Mutating a minibinder against molybdopterin converting factor subunit 1

The target is molybdopterin converting factor subunit 1 from Chara braunii.

Target sequence: MPAKIKVRVLFFALVKELLGKAATTMELDEGTDTARLLQLLTTKFPALKSISGSVMIAVNREYVYSPVRINNGDEIAFFPPISGG

Starting binder sequence: SLIRIKVIVDLKTNEVKVFDENGNELERKLLGVHKYPKSDKILVKDYIIAVRDKGKPDIVVVTVERDKKTGELKVIPEEMNPKLVPEVEVLD

All structures and outcomes here are computed predictions, and none has been tested in the laboratory.

What does M80D do to the starting binder, our first template? The predicted effect is strongly negative. The binder's Met80 sits in a loop and rests against the target's Phe12, Arg61, Glu75 and Ala77, whereas the aspartate variant cannot be placed on the target with confidence. A short, charged side chain is probably a poor substitute for a flexible, greasy one on this partly nonpolar patch.

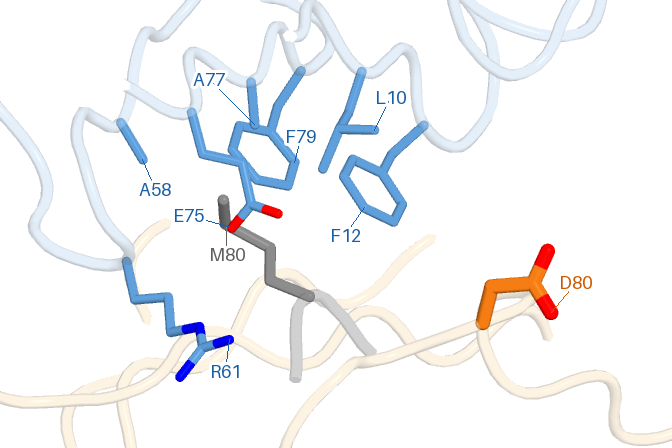
M80D laid onto the template's pose near the target's Phe12, Arg61, Glu75 and Ala77, with the old side chain gray, the new one orange and target residues blue. Dashes in these pictures mark polar contacts in a single prediction; the description keeps to bonds found in a majority of the models.

How do D58W and M80F fare together? They bring a large predicted loss. Phe80 keeps much of methionine's patch, dropping the target's Glu75 and adding Leu10 and Ala58. On a binder strand, Asp58 only grazes the target's Arg61, and tryptophan finds no lasting partner. Other contacts shift, and the salt bridge from the binder's Arg52 to the target's Glu62 disappears. The bulky rings may disturb the fit, but neither can be blamed alone.

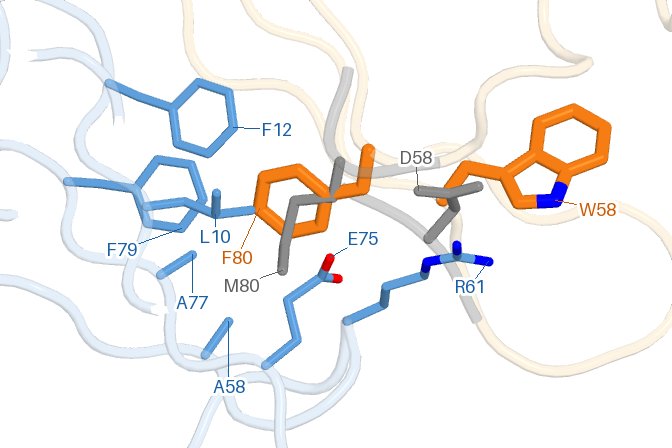
M80F and D58W, with target residues including Leu10, Phe12, Ala58 and Arg61.

What about D46M with E78W? The predicted loss is large, and the model finds no reliable binding arrangement. In the template, the binder's Asp46 touches the target's Ala13, while its Glu78 lies against the target's Phe12 and pairs with Lys16. Tryptophan cannot make that salt bridge, and both replacements are larger, so lost charge pairing or crowding could be responsible.

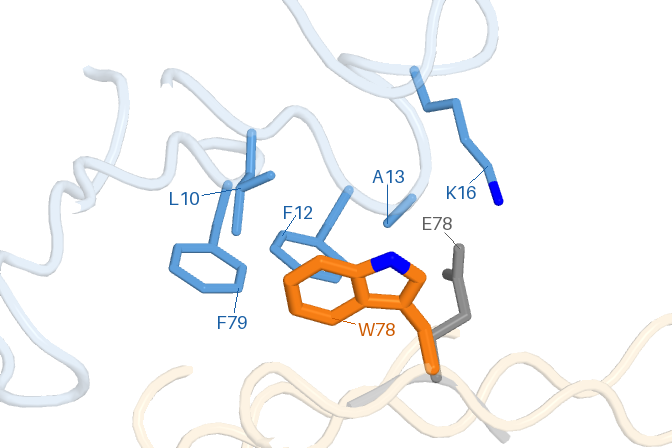
E78W laid onto the template's pose, near the target's Phe12, Ala13 and Lys16.

Does K35R make a difference? The predicted effect is neutral, so the template stays. The binder's Lys35, on its third strand, only brushes Ser83 and Gly84 in the target's tail. Arginine reaches the terminal Gly85 and hydrogen-bonds to its backbone, but a bond to a presumably mobile chain end may be worth little.

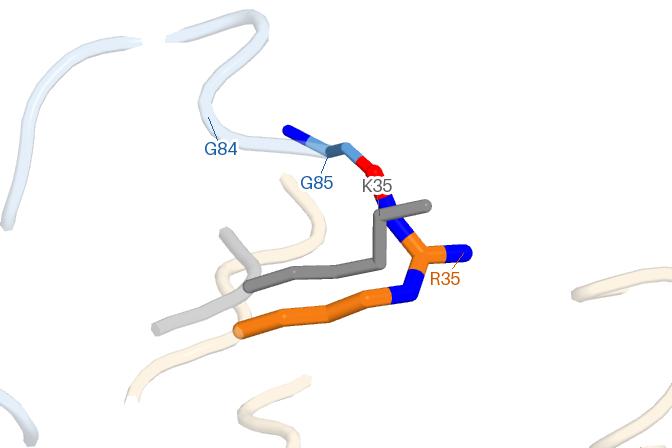
K35R beside the target's Gly84 and Gly85.

What happens when E78K reverses a charge? The predicted effect is negative. Lysine still lies against the target's Phe12, but it puts a positive charge beside the target's Lys16, where glutamate makes a salt bridge. Since this mutation comes alone and the packing survives, the swap from attraction to repulsion is the likely cause.

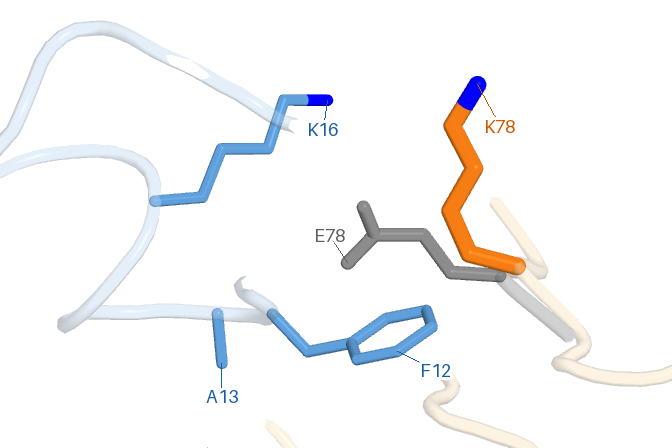
E78K with the target's Phe12, Ala13 and Lys16.

How does the binder respond to H34F and P57R? There is essentially no predicted change, and neither is kept. Phe34 retains histidine's contacts with the target's Leu14 and Pro80 and extends to Pro81 and Ser83. Arg57 stays against the target's Arg61 and Glu62, as proline does, adding a salt bridge to Glu62 and a hydrogen bond to the Asn60 backbone. These extra contacts do not explain why the design merely holds level.

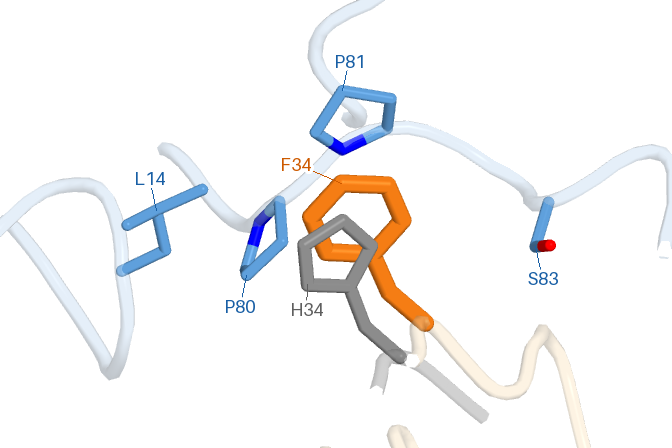
H34F among the target's Leu14, Pro80, Pro81 and Ser83.

What comes of I48Y with D58E? A large predicted loss follows, with no dependable placement on the target. The binder's Ile48 sits on its fourth strand against the target's Phe79, and tyrosine may be too long and polar for that spot. The change at binder position 58, which only skims the target's Arg61, looks milder, but the two are not tested separately.

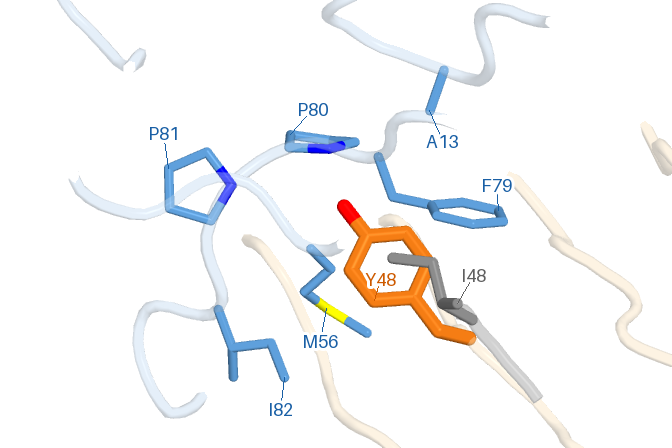
I48Y with target residues including Met56, Phe79 and Pro80.

And P57Y on its own? Its predicted effect is negative. Proline, on the binder's fifth strand, nestles against the target's Arg61 and Glu62, while tyrosine hardly reaches Arg61. The binder also loses Arg52's salt bridge to the target's Glu62 and Ile59's contact with Arg61. Size alone seems an unlikely reason, given that the arginine variant holds level, so the ring may simply fit this loop poorly.

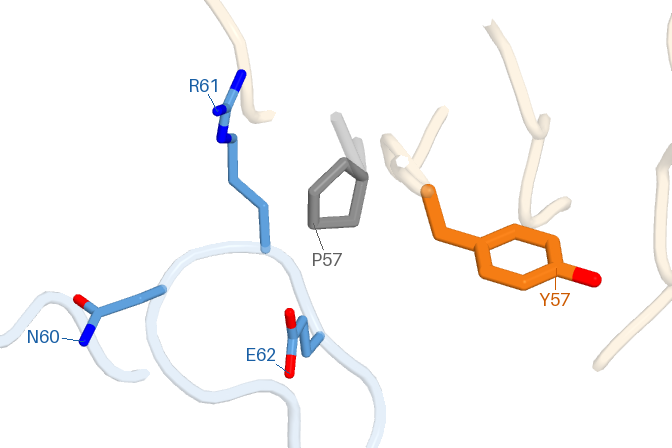
P57Y near the target's Asn60, Arg61 and Glu62.

Where do K35I and E72K lead? They give a predicted gain, and this variant becomes the template. Unlike the loosely placed lysine, Ile35 presses against the target's Ser83 and hydrogen-bonds to it through the backbone. The binder's neighboring His34 gains hydrogen bonds to the target's Ser83 and Pro81 backbone. Isoleucine favors strands and may steady this edge against the target's tail. Binder position 72 has no persistent target contact before or after, though a contribution from it cannot be excluded.

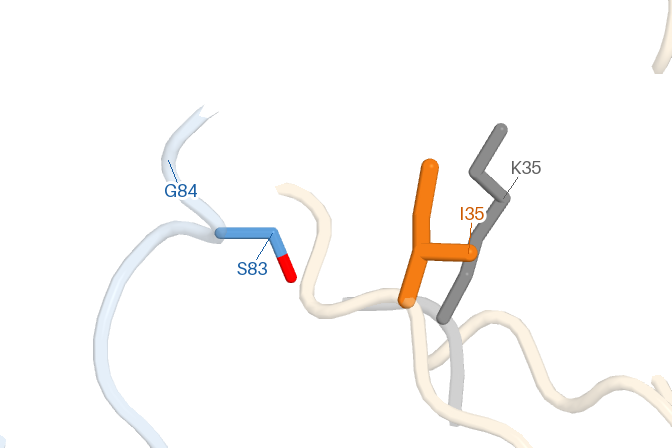
K35I beside the target's Ser83 and Gly84.

What is the effect of S1D and V33I? It is a predicted loss. The binder's first residue makes no regular target contact in either form. Its position 33 keeps a backbone-to-backbone hydrogen bond with the target's Ser83, and its Ile48 even gains a contact with the target's Pro80. The contacts leave this result unexplained.

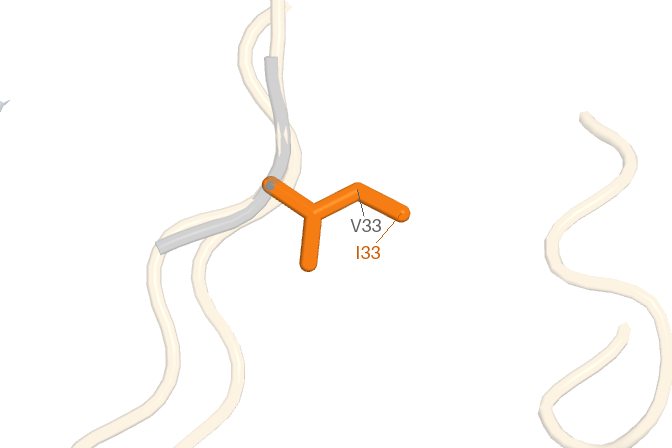
V33I, with no target residue near enough to be drawn.

How do R52K and N81G turn out? The predicted effect is negative. Lysine keeps the charge of the binder's Arg52 but loses its salt bridge to the target's Glu62, perhaps for lack of reach. Glycine gives up most of the contact between the binder's loop residue Asn81 and the target's Arg61. The binder's Pro57 also leaves Arg61, and a new salt bridge from its Asp58 to that arginine apparently fails to compensate. Either mutation could be responsible.

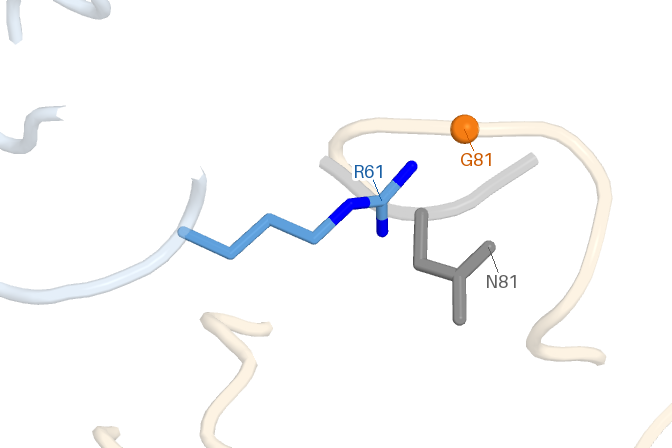
N81G next to the target's Arg61.

What follows from D46T and V64I? The predicted effect is positive, and both enter the template. Like aspartate, Thr46 rests on the target's Ala13, but it is uncharged and well suited to a strand, which may be preferable beside a small nonpolar residue. Binder position 64 has no settled target contact either way, so isoleucine might act within the binder's fold. The contacts are unchanged and cannot show which mutation matters.

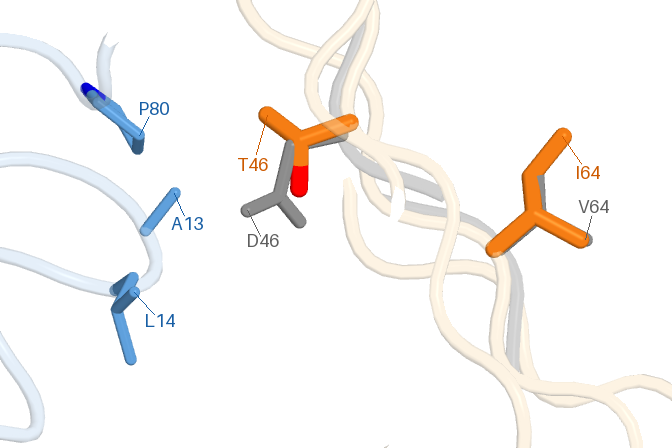
D46T and V64I, with the target's Ala13, Leu14 and Pro80.

What do K29R and P57I do? The outcome is a large predicted loss. Arginine fails to keep the hydrogen bond from the binder's Lys29 to the target's Tyr65. Ile57 gives up proline's contact with the target's Glu62 and only grazes Arg61. The binder's Asp58 pairs with Arg61, but its Arg52 again parts from Glu62. That echo of P57Y suggests position 57 helps hold the salt bridge in place, although K29R may share the blame.

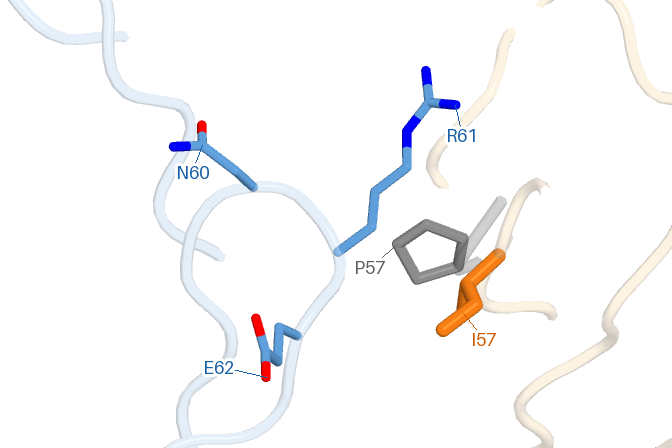
P57I near the target's Asn60, Arg61 and Glu62.

Does E79A matter? It yields a predicted gain and joins the template. On the binder's sixth strand, glutamate and alanine alike make only glancing contact with the target's Phe12, and the binder's Met80 loses touch with the target's Glu75. No new contact explains the gain. One possibility is that shedding an unpaired negative charge near a nonpolar surface helps.

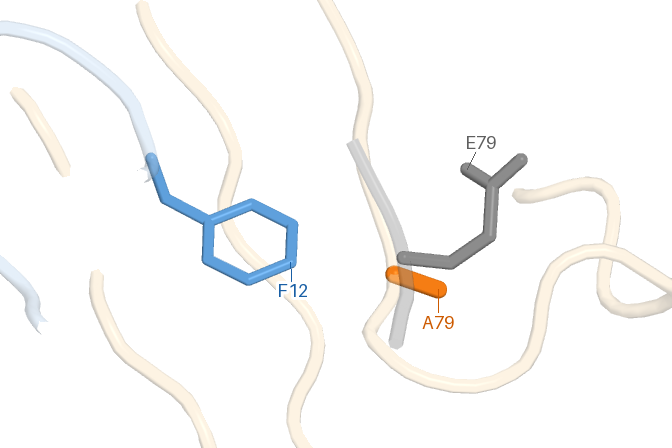
E79A beside the target's Phe12.

What if H34M is combined with T46F? The predicted effect is strongly negative, and no trustworthy complex emerges. In the template, the binder's His34 lies against the target's Leu14, Pro80 and Pro81, and its Thr46 against Ala13. Methionine removes a flat ring, while phenylalanine may overfill the space by Ala13. The earlier D46M variant fits the crowding idea, but it too carries a second mutation.

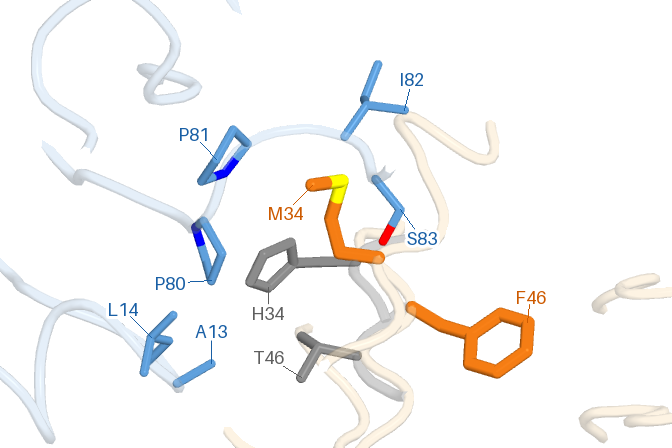
H34M and T46F laid onto the template's pose, near the target's Ala13, Leu14, Pro80 and Pro81.

How do Y36H and K38N compare with the template? The predicted effect is neutral, and they are not adopted. His36 still touches the target's Leu14 but lacks tyrosine's hydrogen bond to Glu17, and Asn38 loses lysine's salt bridge to the same helix residue. These probably exposed links may be dispensable, or a hydrogen bond gained between the binder's His34 and the target's Pro81 backbone may offset them.

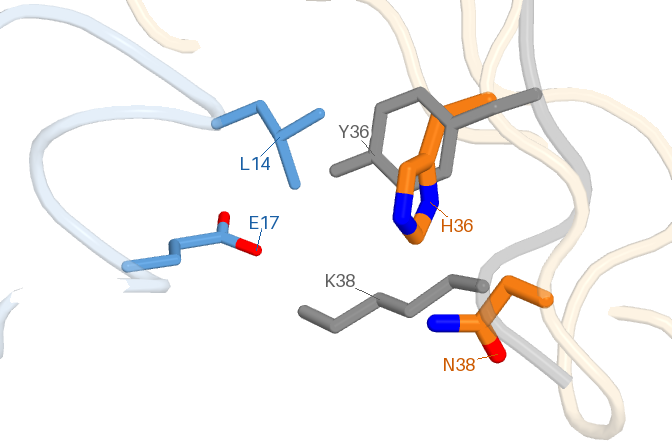
Y36H and K38N with the target's Leu14 and Glu17.

The best design overall carries K35I, D46T, V64I, E72K and E79A. It shows a large predicted gain over the start, and its interface is modelled with confidence.

Final binder sequence: SLIRIKVIVDLKTNEVKVFDENGNELERKLLGVHIYPKSDKILVKTYIIAVRDKGKPDIVVVTIERDKKTGKLKVIPEAMNPKLVPEVEVLD

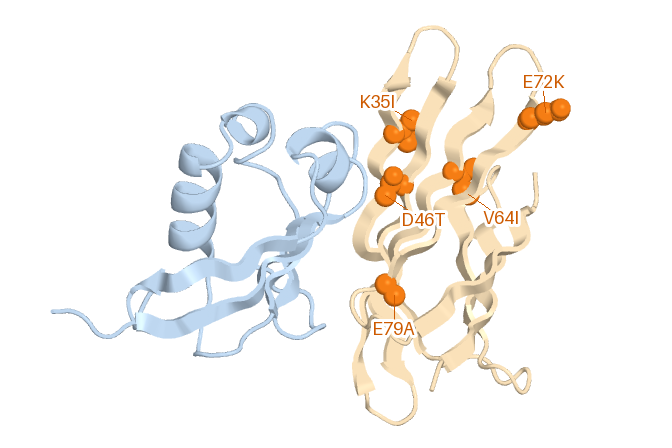
The final complex, with the target pale blue, the binder pale orange and side chains that differ from the start as orange spheres.

So what does this target want from a binder? The predictions favor nonpolar side chains of moderate size over the target's Phe12 and Phe79, supplied by the binder's Ile48, Ile59, Val61 and Met80. Around them, they favor the binder's Glu78 opposite the target's Lys16, and its Arg52 opposite Glu62, with Pro57 alongside and Asn81 against Arg61. Along the target's tail, the favored binder has a ring at position 34 and isoleucine at 35. It also has a small, uncharged residue at 46, alanine at 79, and Lys29 facing the target's Tyr65, while bonds to the target's Glu17 appear less important.

The predictions argue most directly against aspartate at binder position 80, lysine at 78 and tyrosine at 57. Bulky replacements at 46, 48, 58 and 80 also look risky, though that evidence comes only from paired mutations.